Scientist: A tyrosine on one of the target's helices sits in a ring of nanobody side chains. The target is a nucleotidyltransferase domain-containing protein from Arcicella.

Target sequence: MVDKAFIIKDFTETMKNHYGDRLSKIILYGSYARGDFNEESDIDFLVLLNDEEVRTSKEILNTYKLLYHLTLENNIEISLSAASQKKYELATKAFYRFIKNEGITVYE

Starting nanobody: QVQLQESGGGLVQAGGSLRLSCAASGRGIIIFINGWYRQAPGKERELVATIDVDGSTKYADSVRGRFTIARDNAKNTVYLQMNSLNPEDTAVYYCNALIFDILLERLRLYWGQGTQVTVSS

Predicted structure:
């Protein structure tokens, strides 16, 4: 049985330890935010950083080992995306509008 | 959509060798970690080997010196060379890959379906 609350806590603590003051928010989105997930569903996180610019490749290079560990320990597929808080707030593209409508802030 | 396909499993005599392959399909992907895991009947899945994007590797103690993990980046394929096989190596072998999708800007772990390796004495 997947423990949603434990996974969110584990992910959040990992990101807080890694990013410190750079971490602005963590948003849960997708089926776990909507509540229509099943045992095959990913748990989707958007990590928002206080940086004015976020280079996706740099953030992935710095976090991929953490995600590998989290996914294996929790025996669930976890997806990670990262963005600037400021650019996320100003963005109009469909992906971010979708998250703004359905997402649940799990850290701020 | 990304898919992983294992191949190269089968029946082999003790002392023999076998090479497993795991190919990642998909466009616009970057692979950060490849791993091989195995599960024997009645046992938990265990780590066999990993290779990082920087080329660094890790091995389980039980396979160290006998198995080698290697990656061909041009083909998005990881290999497991298994030498000096013994019956205790009999298991279903699974590959995984931690993959960044450039278009979606999303990092996610994918698993293959597994390939059977049987080592007869």
């Amino acid at each position: 049985m997947v423990d949603k609350a434990f996974i969110i806590k584990d992910f959040t603590e990992t990101m807080k330890n890694h990013y410190g003051d750079r971490l602005s928010k963590i948003i849960l989105y997708g089926s776990y935010a909507r509540g229509d997930f099943n045992e095959e569903s990913d748990i989707d996180f958007l990590v928002l950083l206080n940086d004015e610019e976020v280079r996706t490749s740099k953030e992935i290079l710095n976090t991929y080992k953490l995600l590998y560990h989290l996914t294996l320990e929790n025996n669930i597929e976890i997806s990670l995306s990262a963005a600037s808080q400021k650019k996320y707030e100003l963005a109009t593209k469909a992906f971010y509008r979708f998250i703004k409508n359905e997402g649940i802030t799990v850290y701020e | 959509q990304v898919q992983l396909q294992e191949s190269g499993g089968g029946l082999v005599q003790a002392g023999g060798s076998l090479r497993l392959s795991c190919a990642a399909s998909g466009r616009g992907i970057i692979i950060f970690i490849n791993g091989w895991y195995r599960q024997a009947p009645g046992k938990e899945r265990e780590l066999v080997a990993t290779i990082d994007v920087d080329g660094s590797t890790k091995y389980a103690d039980s396979v160290r010196g006998r198995f080698t993990i290697a990656r061909d980046n041009a083909k998005n394929t990881v290999y497991l060379q298994m030498n000096s096989l013994n019956p205790e190596d009999t298991a279903v072998y699974y590959c995984n890959a931690l993959i960044f999708d450039i278009l979606l800007e999303r990092l996610r772990l994918y698993w293959g379906q597994g390939t059977q390796v049987t080592v007869s004495s």

Colleague: That is the target's Y68, numbering each chain sequentially rather than by an antibody scheme. Its helix also presents I60, L61 and Y64, while the strand carrying L80 and the acidic loop residues D42 and E77 complete the site. Every structure here, and every gain, loss or tie in binding, is computed rather than measured.

Scientist: Each round edits the parent sequence, the best design so far, and is compared with it. What happens to binding if we go with I33A?

Colleague: It is predicted to get much weaker. The binder's I33, in CDR1, lies against the target's Y64 and Y68, and with alanine no reliable complex emerges. A methyl group is probably too small to cover those rings. I33 stays.

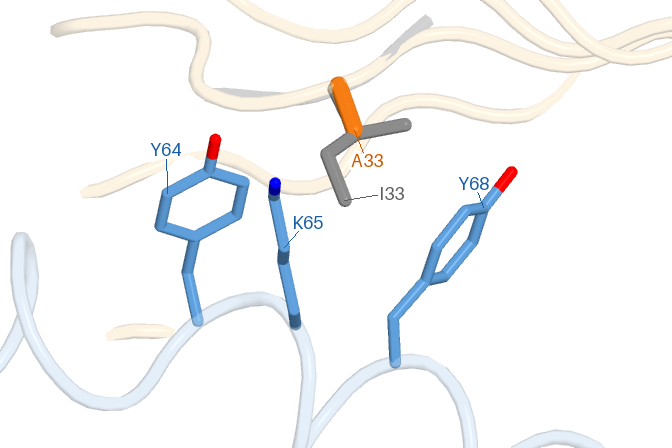
I33A beside the target's Y64, K65 and Y68, with the old side chain gray, the new one orange and target residues blue. Here and below, any dashes link polar atoms that lie close in one sampled model; the text goes by what most predictions agree on, which may be fewer bonds.

Scientist: Tighter or looser binding after I33F?

Colleague: Looser, by prediction, so we keep I33. Phenylalanine reaches the target's Y68 but misses Y64, and the binder's T50, N96 and L98 stop resting against Y68. The rigid ring may fit this space poorly.

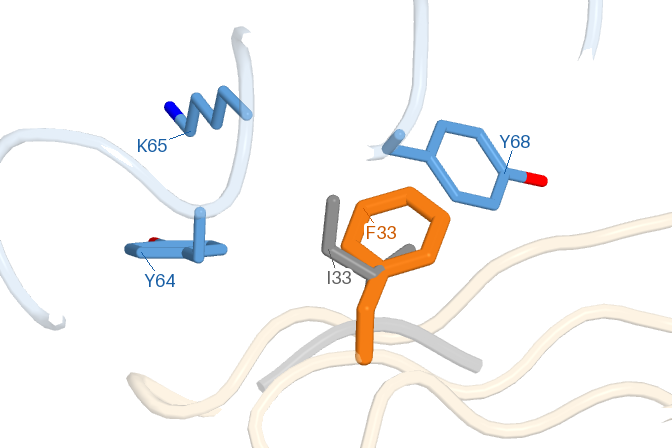
I33F with the target's Y64, K65 and Y68.

Scientist: What does F100D/L107Y do to affinity for the target?

Colleague: It sharply reduces predicted affinity, and the parent sequence stands. In CDR3, F100 covers the target's T56 and I60, whereas aspartate keeps only I60, setting a charge against a greasy side chain. Y107 retains leucine's contacts and adds hydrogen bonds to the target's T63 and L80 backbone. Burying charge or crowding in a ring could each be costly, but we can't separate them.

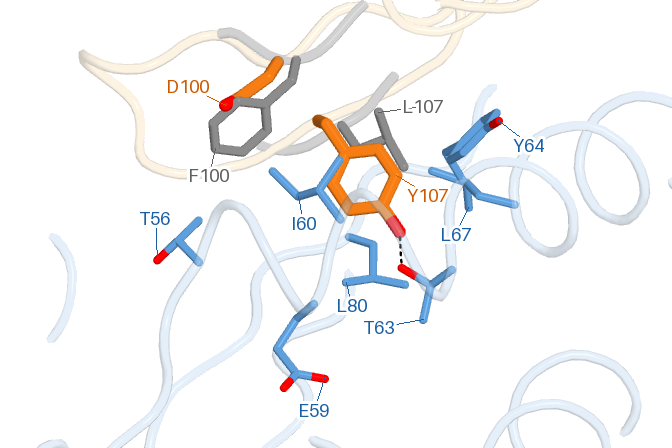
F100D/L107Y near the target's T56, I60, T63, Y64, L67 and L80.

Scientist: If we introduce I33L/R106V, should we expect the binder to improve?

Colleague: Yes, improvement is expected, and this becomes the parent sequence. L33 meets only the target's Y68. In CDR3, R106 lay against the target's S79, while valine finds its F95, a natural hydrophobic partner. The binder's E105 also gains a salt bridge to the target's K87, though the binder's N96 loses its hydrogen bond to Y68. Neither edit can take the credit alone.

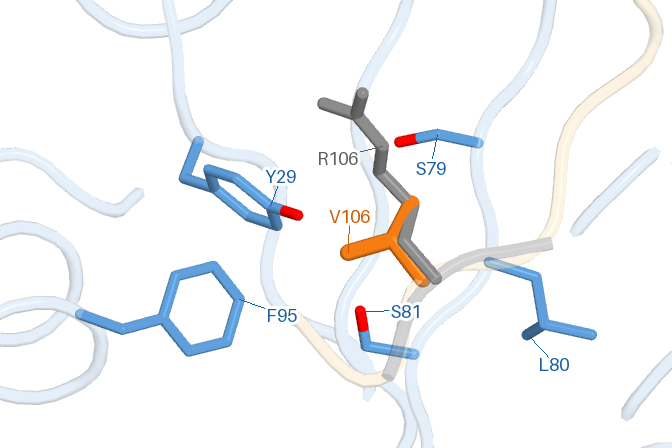
R106V near the target's Y29, S79, L80, S81 and F95.

Scientist: Up, down or flat: how does L33F/L103G/E105D affect binding?

Colleague: Far down in the prediction, so none is kept. F33 still touches the target's Y68. In CDR3, glycine gives up L103's faint contact with the target's K93. The shorter D105 keeps the backbone hydrogen bond to the target's S81 but loses the salt bridge to K87. Phenylalanine at 33 was unfavourable before, though all three edits may contribute.

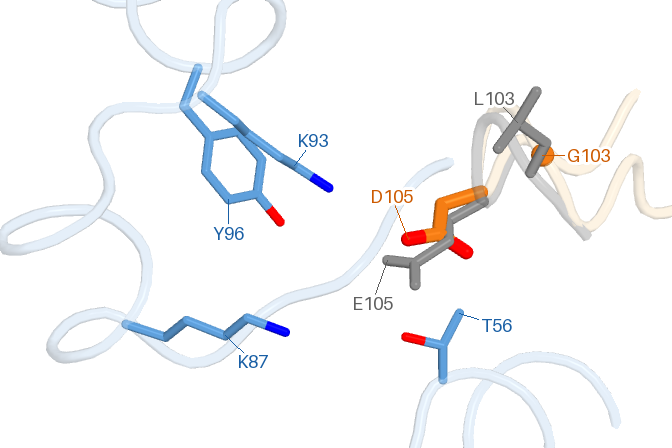
L103G/E105D with the target's T56, K87, K93 and Y96.

Scientist: What verdict would you give N96D?

Colleague: Neutral; predicted binding is flat, and N96 stays. This CDR3 asparagine only grazes the target's Y68, whereas aspartate rests against it and forms a hydrogen bond. The cost of stripping water from a charged group may cancel that gain.

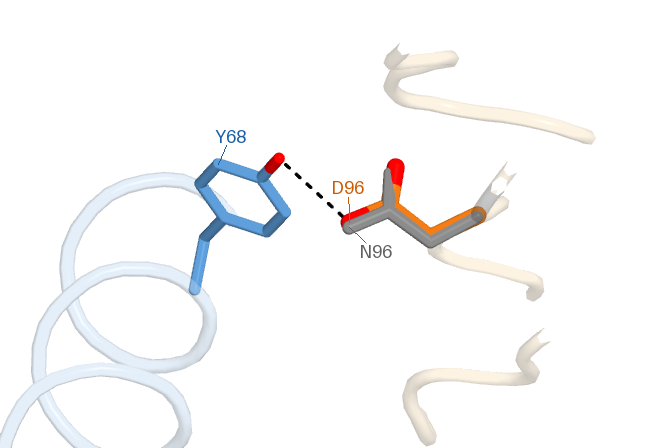
N96D beside the target's Y68.

Scientist: What happens to binding with F32L/T57I/L107G?

Colleague: It improves in the prediction, and all three enter the parent sequence. In CDR1, L32 keeps the target's I60 and L61, trading Y64 for S57. The binder's position 57, in CDR2, has no lasting contact either way. G107 gives up leucine's contacts with the target's I60, Y64, L67 and L80, but retains the backbone hydrogen bond to L80. Smaller side chains might let the loops settle better, though the contacts don't establish why the combination helps.

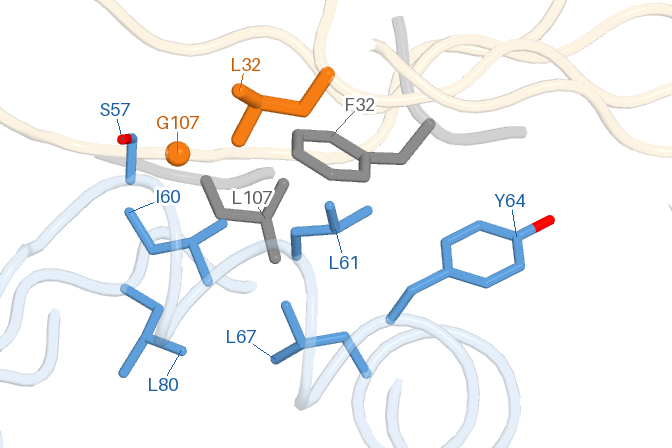
F32L/L107G among the target's S57, I60, L61, Y64, L67 and L80.

Scientist: Tighter or looser after L33W?

Colleague: Much looser, as modelled, so L33 remains. In this parent sequence it touches the target's L61 and Y64. Tryptophan hydrogen-bonds to Y64 but loses L61, and the binder's R108 loses its salt bridge to the target's D42. Together with the alanine and phenylalanine results, that suggests position 33 needs a medium-sized aliphatic side chain.

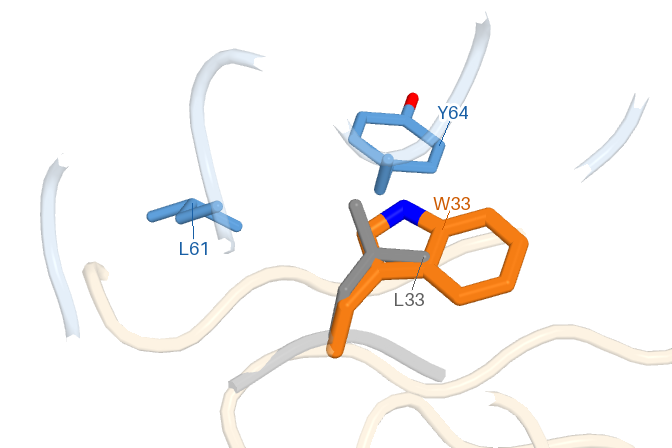
L33W beside the target's L61 and Y64.

Scientist: What does D52R do to affinity?

Colleague: It leaves predicted affinity about where it is, and we keep D52. This CDR2 aspartate now only brushes the target's L61. Arginine lies against L61, while the binder's R108 again loses its bridge to the target's D42. Those changes may offset each other, or charge at 52 may matter little here.

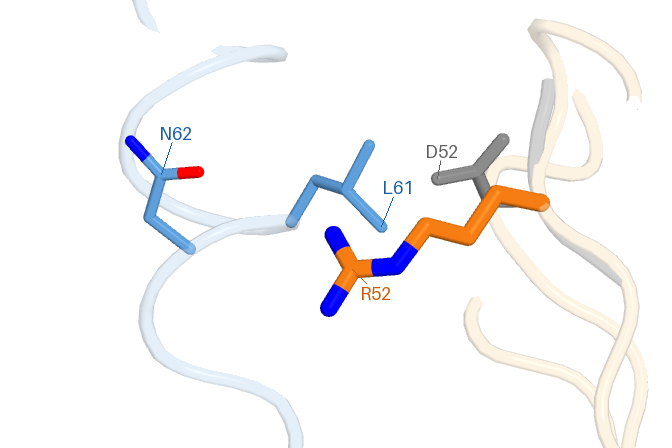
D52R near the target's L61 and N62.

Scientist: Should we expect an improvement from R108H/L109G?

Colleague: No, expect a decline; both CDR3 edits are dropped. Histidine stays against the target's D42 and E77 but, being mostly uncharged, forms no salt bridge. Glycine exchanges L109's contacts with the target's Y64 and Y68 for a backbone hydrogen bond to I78. Either the lost charge or the lost hydrophobic cover could be responsible.

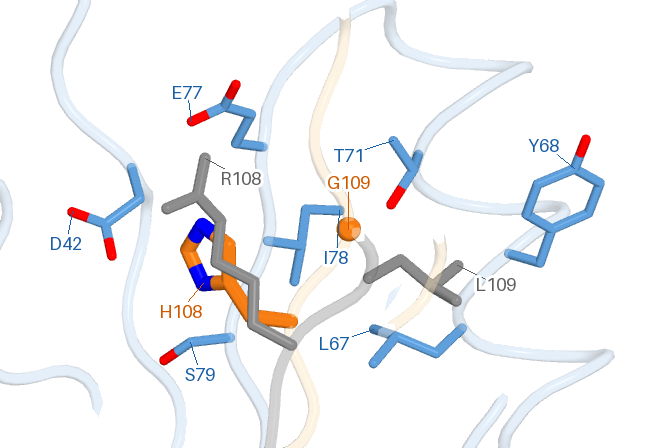
R108H/L109G with the target's D42, Y68, E77, I78 and S79.

Scientist: Up, down or flat for F100M?

Colleague: Flat, by prediction, so F100 stays. Methionine keeps the target's S57 and I60 and lets go of T56. A flexible hydrophobic chain apparently serves about as well as a ring over this part of the helix.

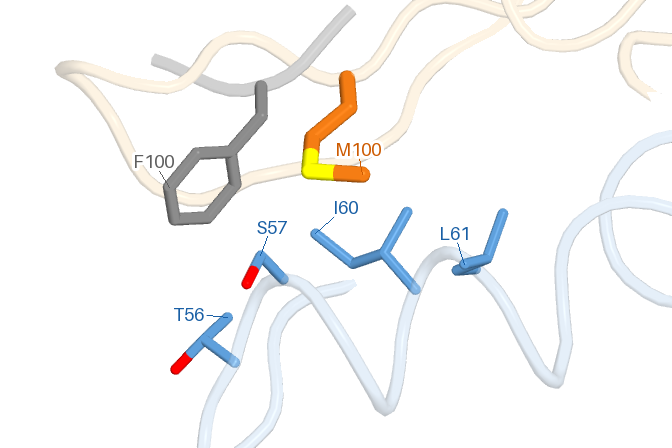
F100M against the target's T56, S57, I60 and L61.

Scientist: Your verdict on G107V/R108L/L109I?

Colleague: Strongly unfavourable; predicted binding falls a long way, and the parent sequence holds. V107 keeps the backbone bond to the target's L80 and adds contacts with I60 and L67. L108 cannot form arginine's salt bridge to the target's D42. I109 keeps the target's Y68, exchanging Y64 for T71 and E77. The added contacts evidently don't compensate for what the combination costs.

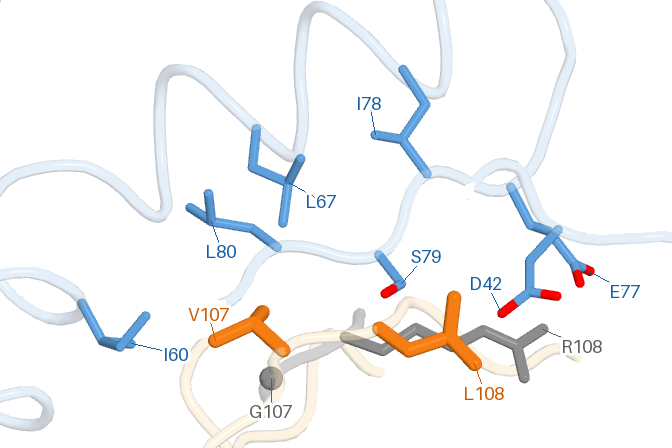
G107V/R108L near the target's D42, I60, L67, E77 and L80.

Scientist: What happens if we go with R108L alone?

Colleague: Predicted binding gets weaker, so R108 stays. Leucine touches the target's D42, E77, I78 and S79, but offers the two carboxylates no countercharge, which likely explains the decline. The drop is smaller than in the previous round, suggesting that the edits at 107 and 109 together added to that loss.

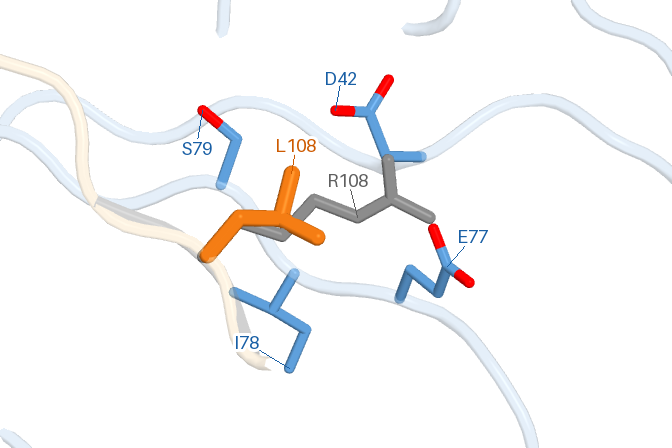
R108L with the target's D42, E77, I78 and S79.

Scientist: Tighter or looser with L109M?

Colleague: Neither, really, in the prediction, and L109 is retained. Methionine keeps leucine's contacts with the target's Y64 and Y68 and extends to L67 and T71. Either side chain seems to cover this hydrophobic stretch adequately.

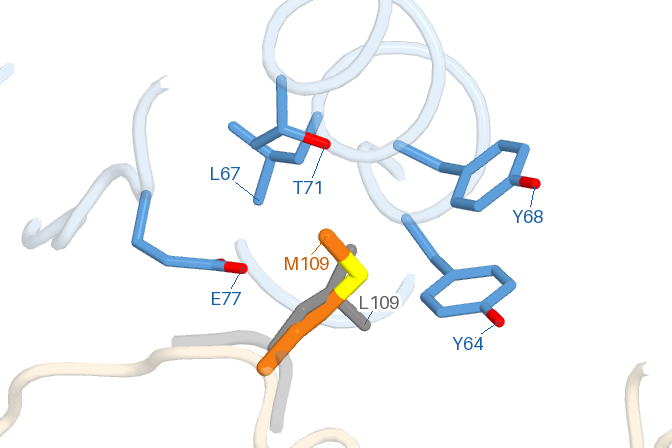
L109M along the target's Y64, L67, Y68, T71 and E77.

Scientist: What does D52E/V106P/R108F do to affinity?

Colleague: It greatly reduces predicted affinity, and none is carried forward. In the parent sequence, D52 skims the target's L61, V106 rests on its S79 and F95, and R108 bridges to its D42. The variant has no dependable placement, so its contacts can't be read. Proline might distort the backbone next to G107, and phenylalanine removes a positive charge, but both explanations are inferences.

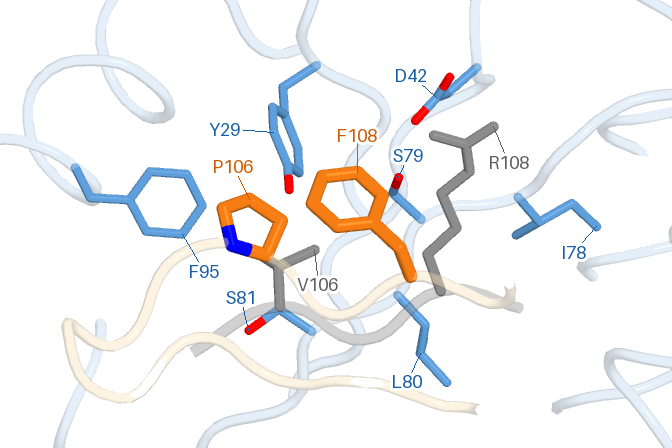
V106P/R108F, with the variant laid onto the earlier design's pose, near the target's D42, S79, L80 and F95.

Scientist: If we introduce L32Y/K58W/L109F, should the binder improve?

Colleague: No, expect no meaningful change; the parent sequence stays. Y32 adds contact with the target's Y64 and a hydrogen bond to its S57 backbone. In CDR2, W58 removes a positive charge near the target's K65 but finds no stable partner. F109 keeps the target's Y68, swapping Y64 for T71 and E77. Meanwhile the binder's E105, V106 and R108 lose contacts, so gains and losses may balance.

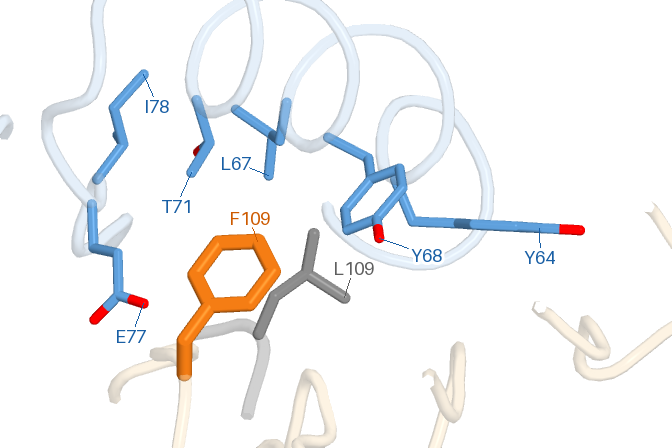
L109F near the target's Y64, L67, Y68, T71 and E77.

Scientist: Up, down or flat for R108K?

Colleague: Up, by prediction, and K108 joins the parent sequence. Arginine touches the target's D42 and E77 but forms a salt bridge only with D42, whereas lysine bridges to both. Its compact charged tip probably sits better between the carboxylates, which fits the decline with uncharged leucine.

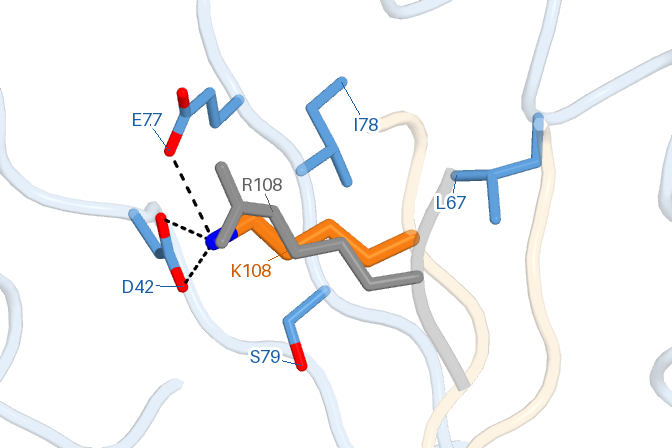
R108K with the target's D42, L67, E77, I78 and S79.

Scientist: And your verdict on L33I/V53P/G107P?

Colleague: Very unfavourable; predicted binding drops steeply, and the edits are discarded. In the parent sequence, L33 meets the target's Y64 and Y68, V53 in CDR2 touches Y64, and G107 bonds to the target's L80 backbone. The variant yields no trustworthy complex. Isoleucine was accommodated at 33 in the starting design, so I suspect the prolines, which restrict the backbone and lack an amide hydrogen, but no edit is isolated.

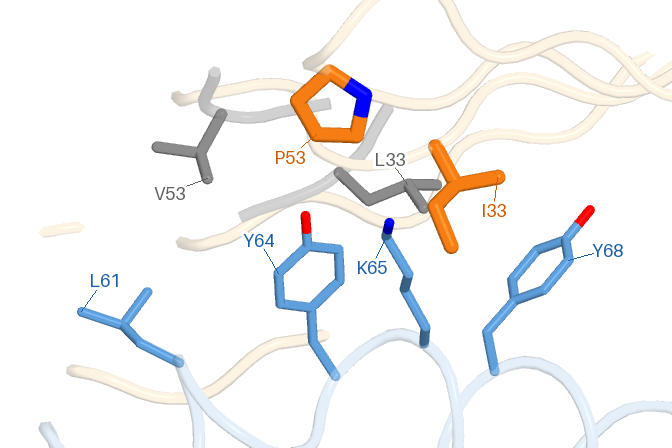
L33I/V53P near the target's L61, Y64, K65 and Y68.

Scientist: Which design comes out best overall?

Colleague: The one carrying F32L/I33L/T57I/R106V/L107G/R108K. It is predicted to bind far better than the start, with a confidently modelled interface.

Final nanobody: QVQLQESGGGLVQAGGSLRLSCAASGRGIIILLNGWYRQAPGKERELVATIDVDGSIKYADSVRGRFTIARDNAKNTVYLQMNSLNPEDTAVYYCNALIFDILLEVGKLYWGQGTQVTVSS

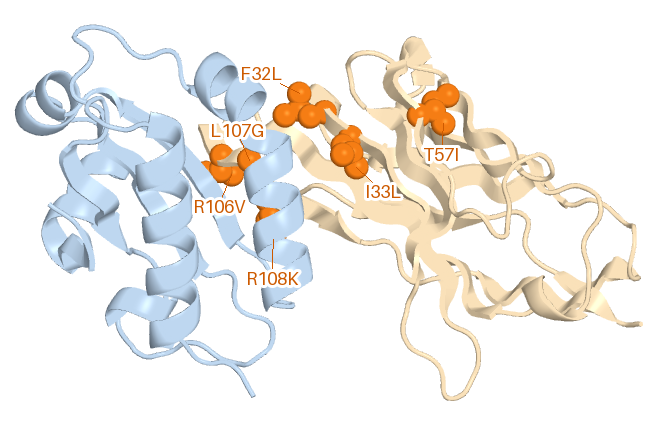
The whole final complex, with the target pale blue, the binder pale orange and side chains that differ from the start as orange spheres.

Scientist: So what does this target want from a binder?

Colleague: The predictions favor hydrophobic cover along the target's helix, from I60 through Y64 and Y68 to L72. The binder's L32, L33, V53, L98, F100, L109 and W111 supply it, while its Y37 and D52 hydrogen-bond to the tyrosines. Position 33 is demanding and prefers leucine or isoleucine; 100 and 109 also accept methionine.

Along the target's strand, they favor backbone hydrogen bonds from the binder's E105 to S81 and G107 to L80, with lysine at binder position 108 bridging the target's D42 and E77.

They argue against alanine or aromatic rings at 33 and against losing the positive charge at 108. Prolines at 53, 106 or 107, aspartate at 100 and a shorter acid at 105 are also suspect, though each appears only in combinations. Extra contacts alone often bring no predicted gain, so the size and charge of each side chain need to suit its place.